The target is a CMP/dCMP-type deaminase domain-containing protein from Gammaproteobacteria, and the sequence used may be just one domain of it. Its site combines strands bearing V17, V19, V25, H58, K91, Y93 and F100 with loops around P21 and N97.

Target sequence: MPFIASKKAVSGNVGSVLVTPDGKVYKGVSVNTPCSLGFCGEHAAVAALMADRKAVIHSIISVDDGGEVIPPCGRCRQLLLFLHEHNQNTKIYINNNGGFVSLSELMPYSKGA

Starting nanobody: QVQLVESGGGLVQTGGSLRLSCAASGRTFSIAEMGWFRQAPGKEREFVSSILWNIDLTFYANSVKGRFTISRDNAKNTVYLQMNSLKAEDTAVYYCAADLLDKPPKRPGGGYYYWGQGTQVTVSS

Modelled complex:
């Protein structure tokens, strides 16, 4: 359910949850604005993670407002890679049937942290 | 190490119900996800359902949605699969599997490091 904070700021249509190797859970929602000032739910979840001084992500799942699991966009994939070298192995869910791939599979031949 | 023991399989008539259980023991605090797979004779093992331990999120194969329900009991480190409205095509050996928080996703095989021995489910008319 979107949250309308103003005419120019709406909580977005994507929610993201990530889990760390020590079992902690971080969540984020996307923010939509004009002039491309918004950000993805993955960015919000990463911000929460980093506020707790953590960077390694075991798994991440993002869901749109229709309930569909979606993989992160390319920008978010690069963000996850830069956070820590171990995130090449992050488990990324890609569909509503439990399907997943590693982040390195989504970003072949990339340079990360 | 994590050991997984399935129970609850058996013979049931079409339209009937069974409840499978999978008890985990050992290093259970490392569990990230538990799930159920099944394998019919002559077919590849297929995903049935899973539950993410830390966020209580569940997944289902399309063929079982609406009929099967996965749940867990954290105190007993046990996952359950309630199977309703059973059909002949549900006949298979059902395997419990577990993924760990401190290991990268496994390839191939659905990313699960530990597997049970399997329990037979047979649905007859």
């Amino acid at each position: 359910m979107p949250f309308i904070a103003s005419k120019k700021a709406v909580s977005g249509n994507v929610g993201s949850v990530l889990v760390t190797p020590d079992g902690k859970v971080y969540k984020g929602v996307s923010v939509n604005t004009p002039c491309s000032l918004g950000f993805c739910g993955e960015h919000a979840a990463v911000a929460a993670l980093m506020a707790d001084r953590k960077a390694v992500i075991h798994s991440i799942i993002s869901v749109d407002d229709g309930g569909e699991v979606i993989p992160p966009c390319g920008r978010c994939r690069q963000l996850l890679l830069f956070l820590h070298e171990h995130n090449q192995n992050t488990k990324i869910y890609i569909n509503n049937n439990g399907g997943f791939v590693s982040l390195s599979e989504l970003m072949p031949y990339s340079k990360g942290a | 190490q994590v050991q997984l023991v399935e129970s609850g399989g058996g013979l049931v008539q079409t339209g009937g119900s069974l409840r499978l259980s999978c008890a985990a023991s050992g290093r259970t605090f490392s569990i990230a996800e538990m799930g159920w797979f099944r394998q019919a004779p002559g077919k590849e093992r297929e995903f049935v359902s899973s539950i993410l331990w830390n966020i209580d999120l569940t997944f289902y194969a399309n063929s079982v949605k609406g009929r099967f329900t996965i749940s867990r009991d954290n105190a007993k480190n046990t996952v359950y699969l309630q199977m309703n409205s059973l059909k002949a095509e549900d006949t298979a050996v059902y395997y419990c599997a577990a993924d760990l928080l401190d290991k990268p996703p496994k390839r191939p095989g659905g990313g699960y490091y530990y597997w049970g021995q399997g329990t037979q489910v047979t649905v007859s008319s």

Numbering runs sequentially along each chain, with no antibody scheme. Every structure and effect here is computed, and none has been confirmed by experiment. Mutations always refer to the binder, and each variant is compared with the working design, the best so far.

The first variant combines F59→Y and D99→L. In CDR2, F59 rests on target Y93 and the N96–G98 loop, while D99 in CDR3 forms a salt bridge with target K91. Were the binder to take on both, the predicted result would be a large loss of binding. No reliable pose emerges, and either mutation could be responsible.

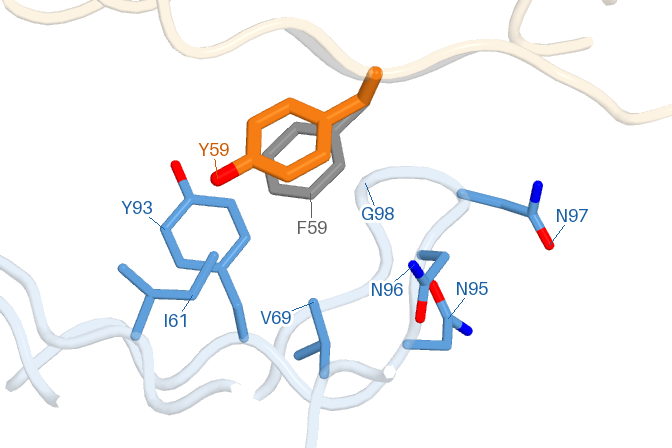
F59→Y, laid onto the earlier design's pose near target Y93 and N95–G98, with the old side chain gray, the new one orange and target residues blue. Only one of the repeated predictions is pictured each time, with dashes for its possible hydrogen bonds; a bond that most other predictions lack is treated as absent in the text.

Next come R107→P and G111→L in CDR3. R107 lies against target F100 and pairs with target E105, while G111 only grazes F100. The predicted affinity comes out about even, so the working design stays. Proline makes no lasting contact and leucine still just brushes F100, suggesting that the arginine's salt bridge is dispensable.

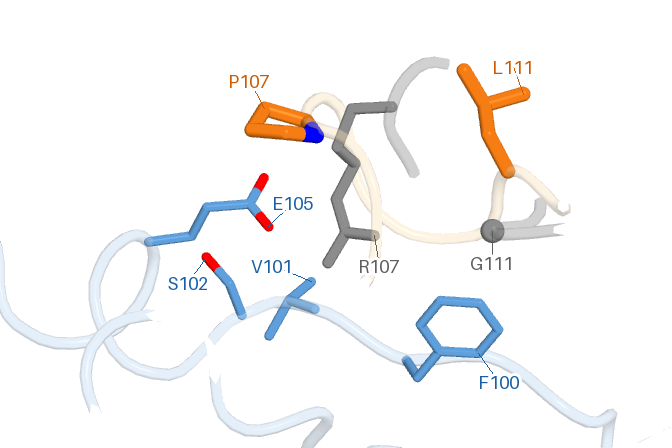
R107→P and G111→L beside target F100, S102 and E105.

F59→T puts a small polar side chain in place of the ring on target Y93 and N96–G98. The computed verdict is strongly destabilizing for binding, with no dependable pose. Threonine is probably too short to cover this surface.

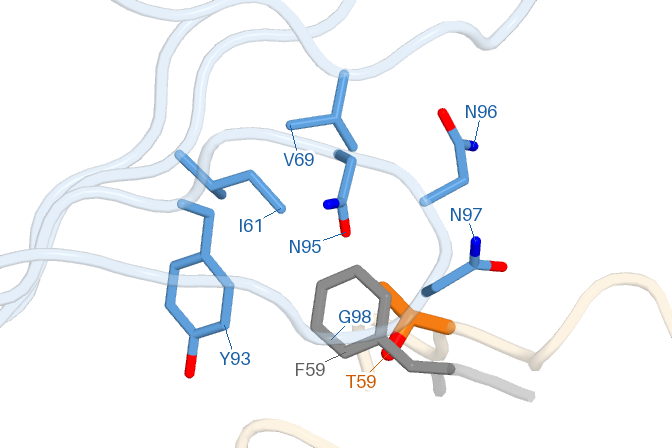
F59→T near target I61, Y93 and N95–G98.

L101→W and G111→T alter a CDR3 leucine touching target P21 and G23, and the glycine near target F100. Predicted binding strength shrinks sharply, and the binder cannot be placed with confidence. Tryptophan may be too bulky here, though its effect cannot be separated from the threonine's.

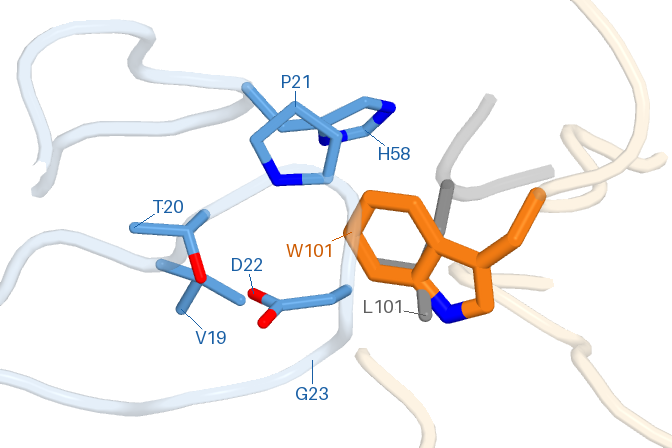
L101→W beside target V19–G23 and H58.

F59→Y now appears alone, adding a hydroxyl to the ring against target Y93 and its neighboring loop. With this mutation, the binder would be expected to lose much of its binding. The pose is again uncertain, so tyrosine suffices to explain the first variant's result. The spot may lack room or a hydrogen-bond partner for the hydroxyl.

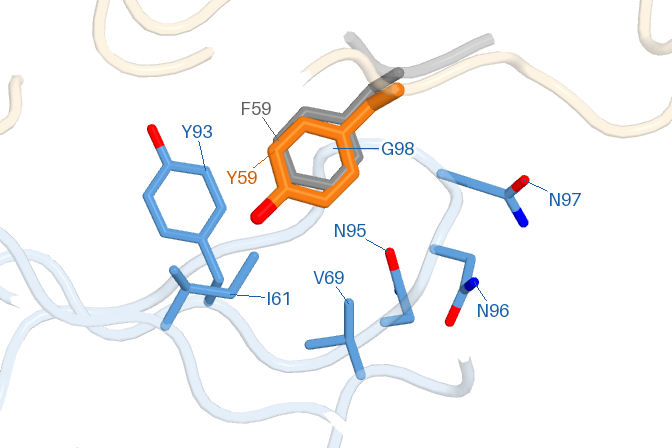
F59→Y among target I61, V69, Y93 and N95–G98.

N54→L replaces a CDR2 asparagine that touches target V19 and G23 and hydrogen-bonds to the G23 backbone. The predicted affinity comes out ahead, and this becomes the working design. Leucine settles against target G23 and V25, while binder R107 loses its salt bridge. On this greasy patch, nonpolar packing appears to be worth more than the hydrogen bond.

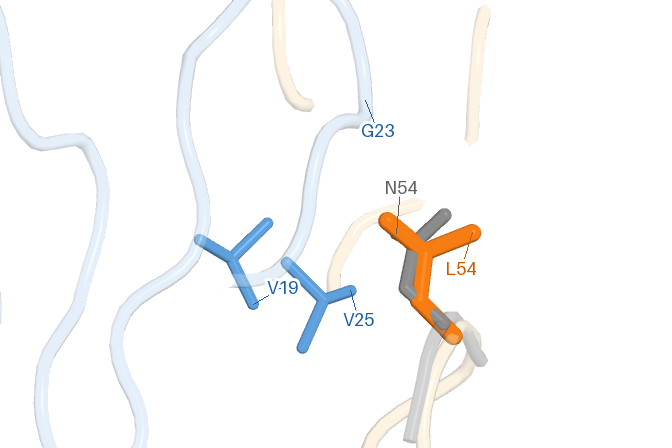
N54→L beside target V19, G23 and V25.

D99→Y exchanges the acid paired with target K91 for an aromatic ring. The modelled effect is destabilizing, and aspartate stays. Tyrosine lies against target H58 and K91, and binder Y113 reaches target F100, but binder L54 and P105 slip off target V25 and N89, respectively. The added packing probably cannot replace the charge pair.

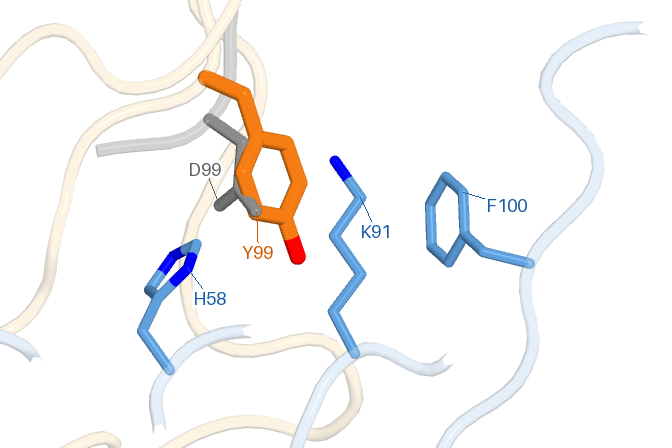
D99→Y with target H58, K91 and F100.

L54→S and L100→I change the leucine on target G23 and V25, and a CDR3 residue whose backbone hydrogen-bonds to target H58. For this variant, computed binding weakens. Isoleucine keeps the backbone bond and binder R107 regains its salt bridge, but serine touches only target V19. Lost nonpolar coverage at 54 is a plausible cause, though the mutations are not separated.

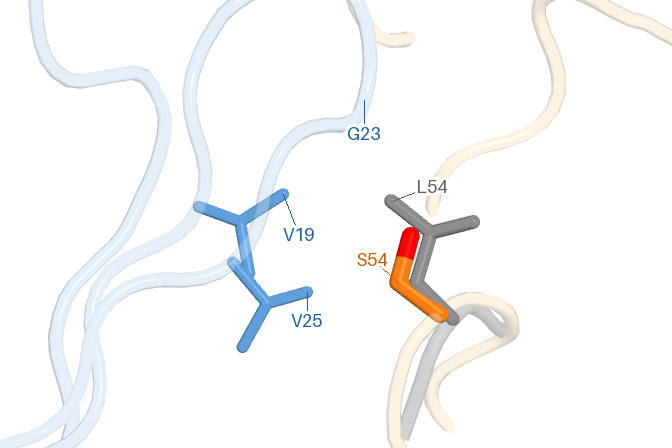
L54→S near target V19, G23 and V25.

L101→I moves the branch point of a side chain now resting on target P21 and H58. Were the binder to adopt it, the prediction would be a loss of binding. Isoleucine keeps both neighbors and adds target V19 and T20, yet binder L54 leaves target V25. Branching near the backbone may disturb the fit, so touching more residues need not help.

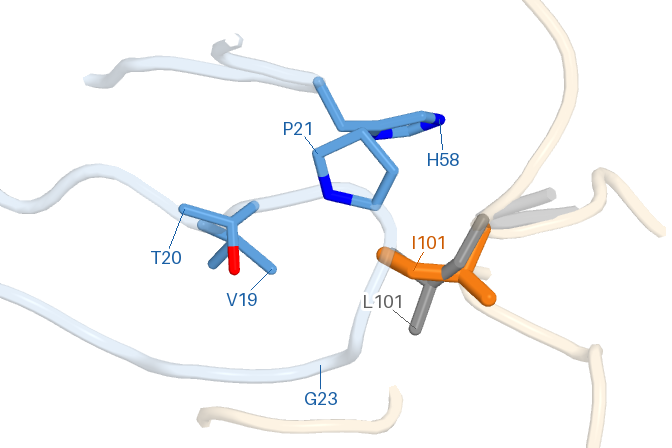
L101→I against target V19, T20, P21 and H58.

M34→I in CDR1 and D56→G in CDR2 change residues with no consistent target contact. Predicted affinity comes out level, and neither is kept. The replacements also stay clear of the target, and binder L101 loses touch with target H58 at no evident cost.

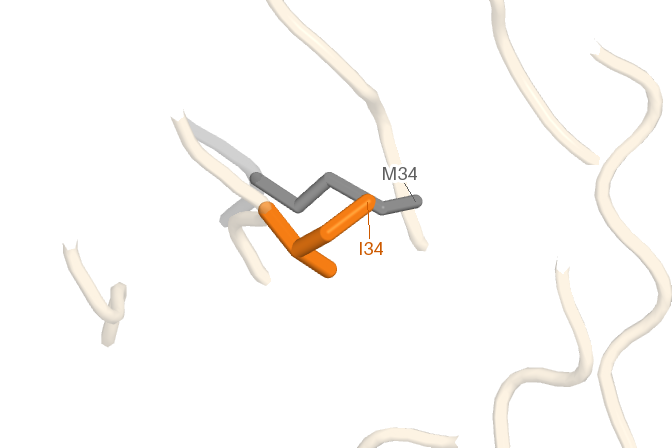
M34→I, with no target residue close enough to draw.

G111→P stiffens the loop where glycine skims target F100. The computed verdict is neutral, and glycine stays. Proline does lie against F100, and binder L54 gains target V19, so the contacts alone do not explain the unchanged result.

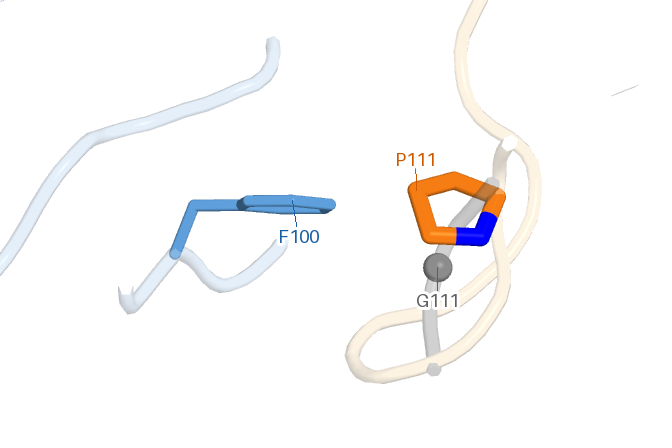
G111→P beside target F100.

L54→P and Y112→D replace the leucine on target G23 and V25 and a CDR3 tyrosine on target F100. The expected strength of binding falls. Proline touches target V19 and V25, while aspartate makes no stable contact and binder Y113 moves onto F100. A constrained CDR2 backbone or the loss of the ring at 112 could each be responsible.

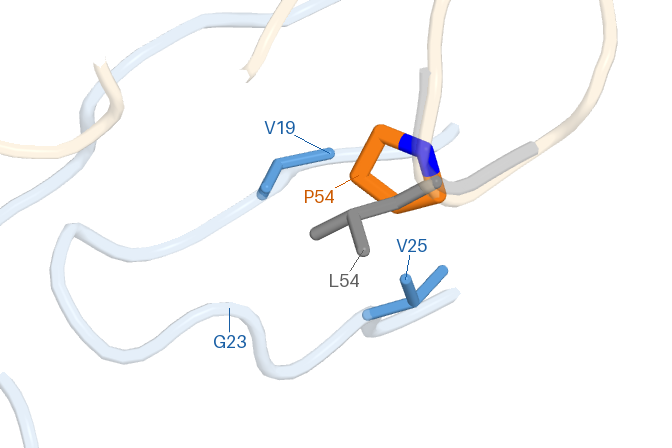
L54→P near target V19, G23 and V25.

D99→A and L101→T shorten the partner of target K91 and the leucine on target P21 and H58. Together they would bring a predicted loss of binding. Alanine loses hold of the target, while threonine touches P21 and hydrogen-bonds to its backbone. Binder R107 recovers its salt bridge, but binder F47 and P105 leave target N97 and N89, respectively. The new polar contacts seem a poor exchange.

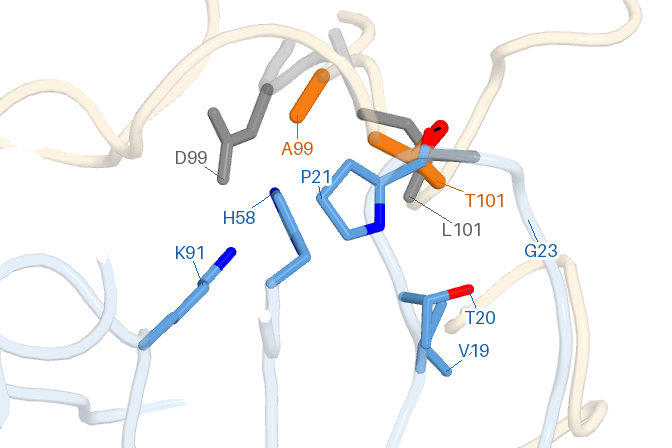
L101→T and D99→A near target P21, H58 and K91.

E33→G removes a CDR1 glutamate that pairs with target K91 and both touches and hydrogen-bonds to target Y93. With it, F59→I replaces the ring on target I61, Y93 and N96–G98. The predicted affinity comes out far behind, without a trustworthy pose. Both sides of Y93's contact with these residues change at once, so neither mutation can be singled out.

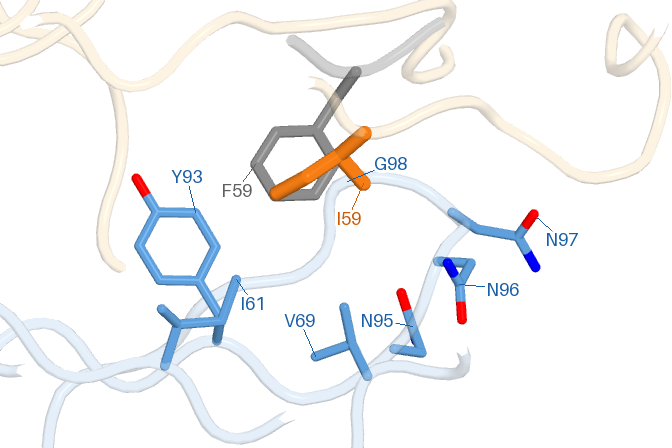
F59→I near target I61, Y93 and N95–G98.

E33→I alone offers target K91 and Y93 a hydrocarbon in place of that glutamate. The modelled effect is severely destabilizing, and no pose is convincing. Isoleucine can form neither the salt bridge nor the hydrogen bond, which suggests that the carboxylate anchors the interface.

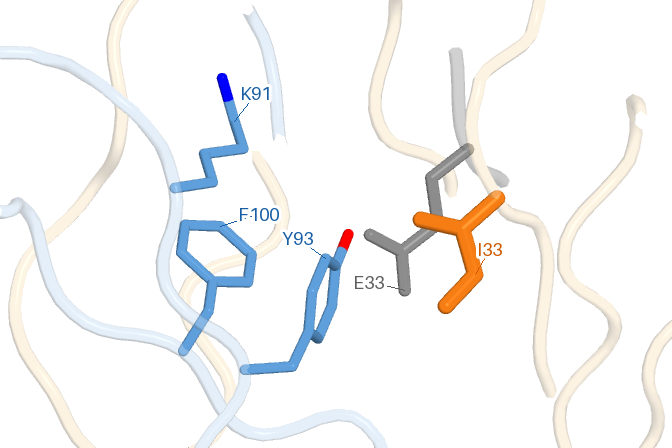
E33→I beside target K91, Y93 and F100.

P104→F and P105→Y put aromatics into CDR3, where P104 currently has no regular contact and P105 touches target N89. Predicted binding strength grows, and both enter the working design. Phenylalanine reaches target P21, V56 and H86, and tyrosine meets target K91, F100 and S102. The rings probably cover surface the prolines could not reach, though the gain belongs to the pair.

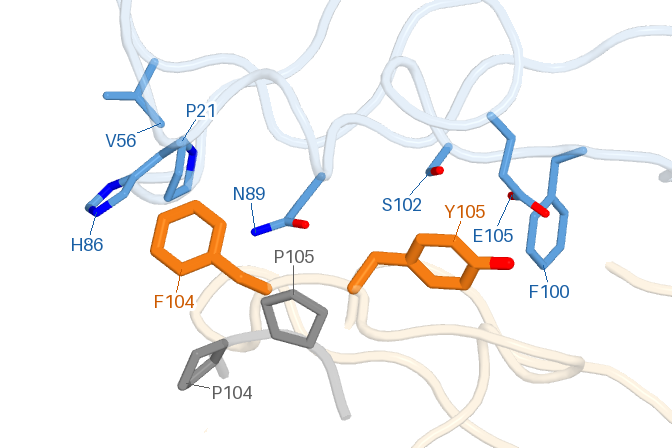
P104→F and P105→Y among target P21, V56, H86, N89 and F100.

D102→P and P108→G alter an aspartate that brushes target P21 and a proline with no persistent contact. Were the binder to take on these, its computed binding would weaken. The new proline lies against P21, the glycine stays free, and binder L52 and L54 gain target I61 and V19, respectively. These contacts do not account for the loss, which may reflect loop shape.

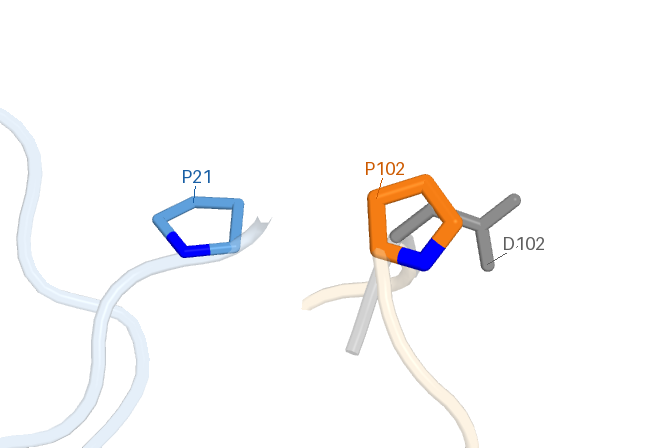
D102→P beside target P21.

L101→A and Y105→Q trim the leucine on target P21 and replace the ring on target K91, F100 and S102. The predicted affinity trails the working design's. Alanine still touches P21 and binder L54 gains target V19, but residue 105 keeps only a new hydrogen bond from its backbone to target N89. Reduced side-chain packing is the likely cost.

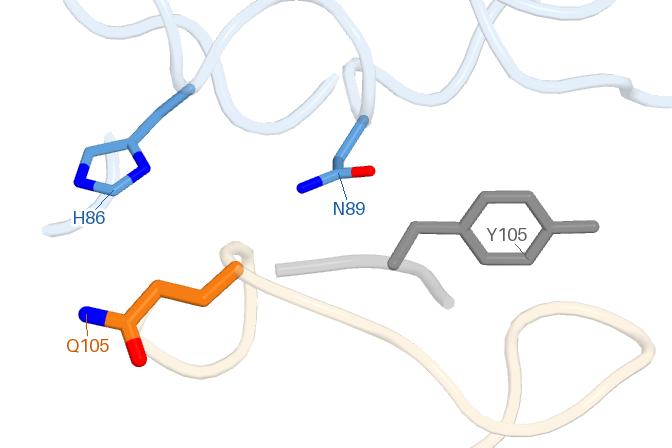
Y105→Q near target H86 and N89, with the old binder laid onto the new pose.

P108→G and Y112→F free the backbone at a position without steady contact and remove the hydroxyl from the ring on target F100. The computed verdict is stabilizing, and both are kept. Phenylalanine stays on F100, glycine grazes target N89 and binder L101 gains target V19, while binder I55 and F104 leave target V25 and H86, respectively. A more flexible loop or a less polar ring may help, but neither is tested alone.

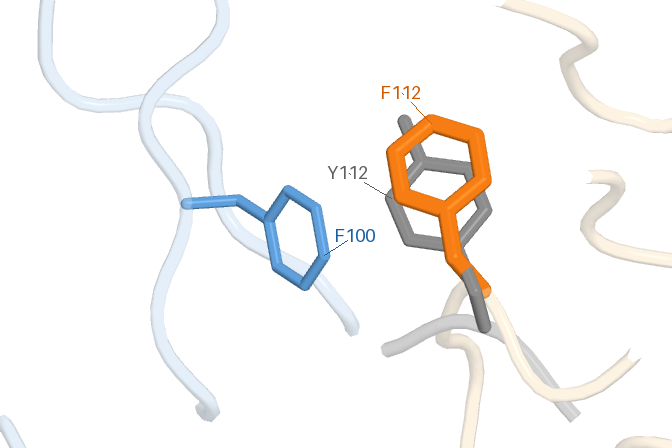
Y112→F against target F100.

This is the best design overall, carrying N54→L, P104→F, P105→Y, P108→G and Y112→F. Its modelled interface is confident, and its predicted binding is far better than the starting nanobody's.

Final sequence: QVQLVESGGGLVQTGGSLRLSCAASGRTFSIAEMGWFRQAPGKEREFVSSILWLIDLTFYANSVKGRFTISRDNAKNTVYLQMNSLKAEDTAVYYCAADLLDKFYKRGGGGFYYWGQGTQVTVSS

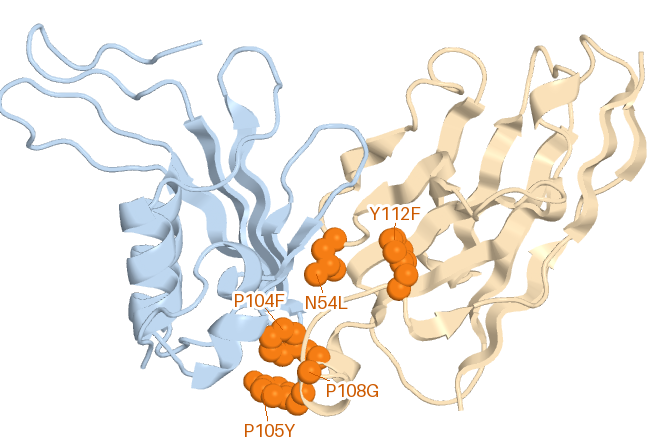
The whole final complex, with the target pale blue, the binder pale orange and side chains that differ from the start as orange spheres.

The predictions favor a charged center surrounded by close-fitting nonpolar side chains. Target K91 is best met by acids at binder 33 and 99, with E33 also bonding to target Y93. Binder 59 calls for phenylalanine against Y93 and the N96–G98 loop. Leucine suits binder 54, on target G23 and V25, and binder 101, on target V19, P21 and H58. Aromatics at binder 104 and 105 are favored together, both ending up around target P21 and V56, as is phenylalanine at 112, on target F100, paired with glycine at 108.

The predictions argue against removing either acid, putting tyrosine or threonine at 59, or reshaping leucine 101. They show little to gain from the changes tried at binder 34, 56, 107 and 111.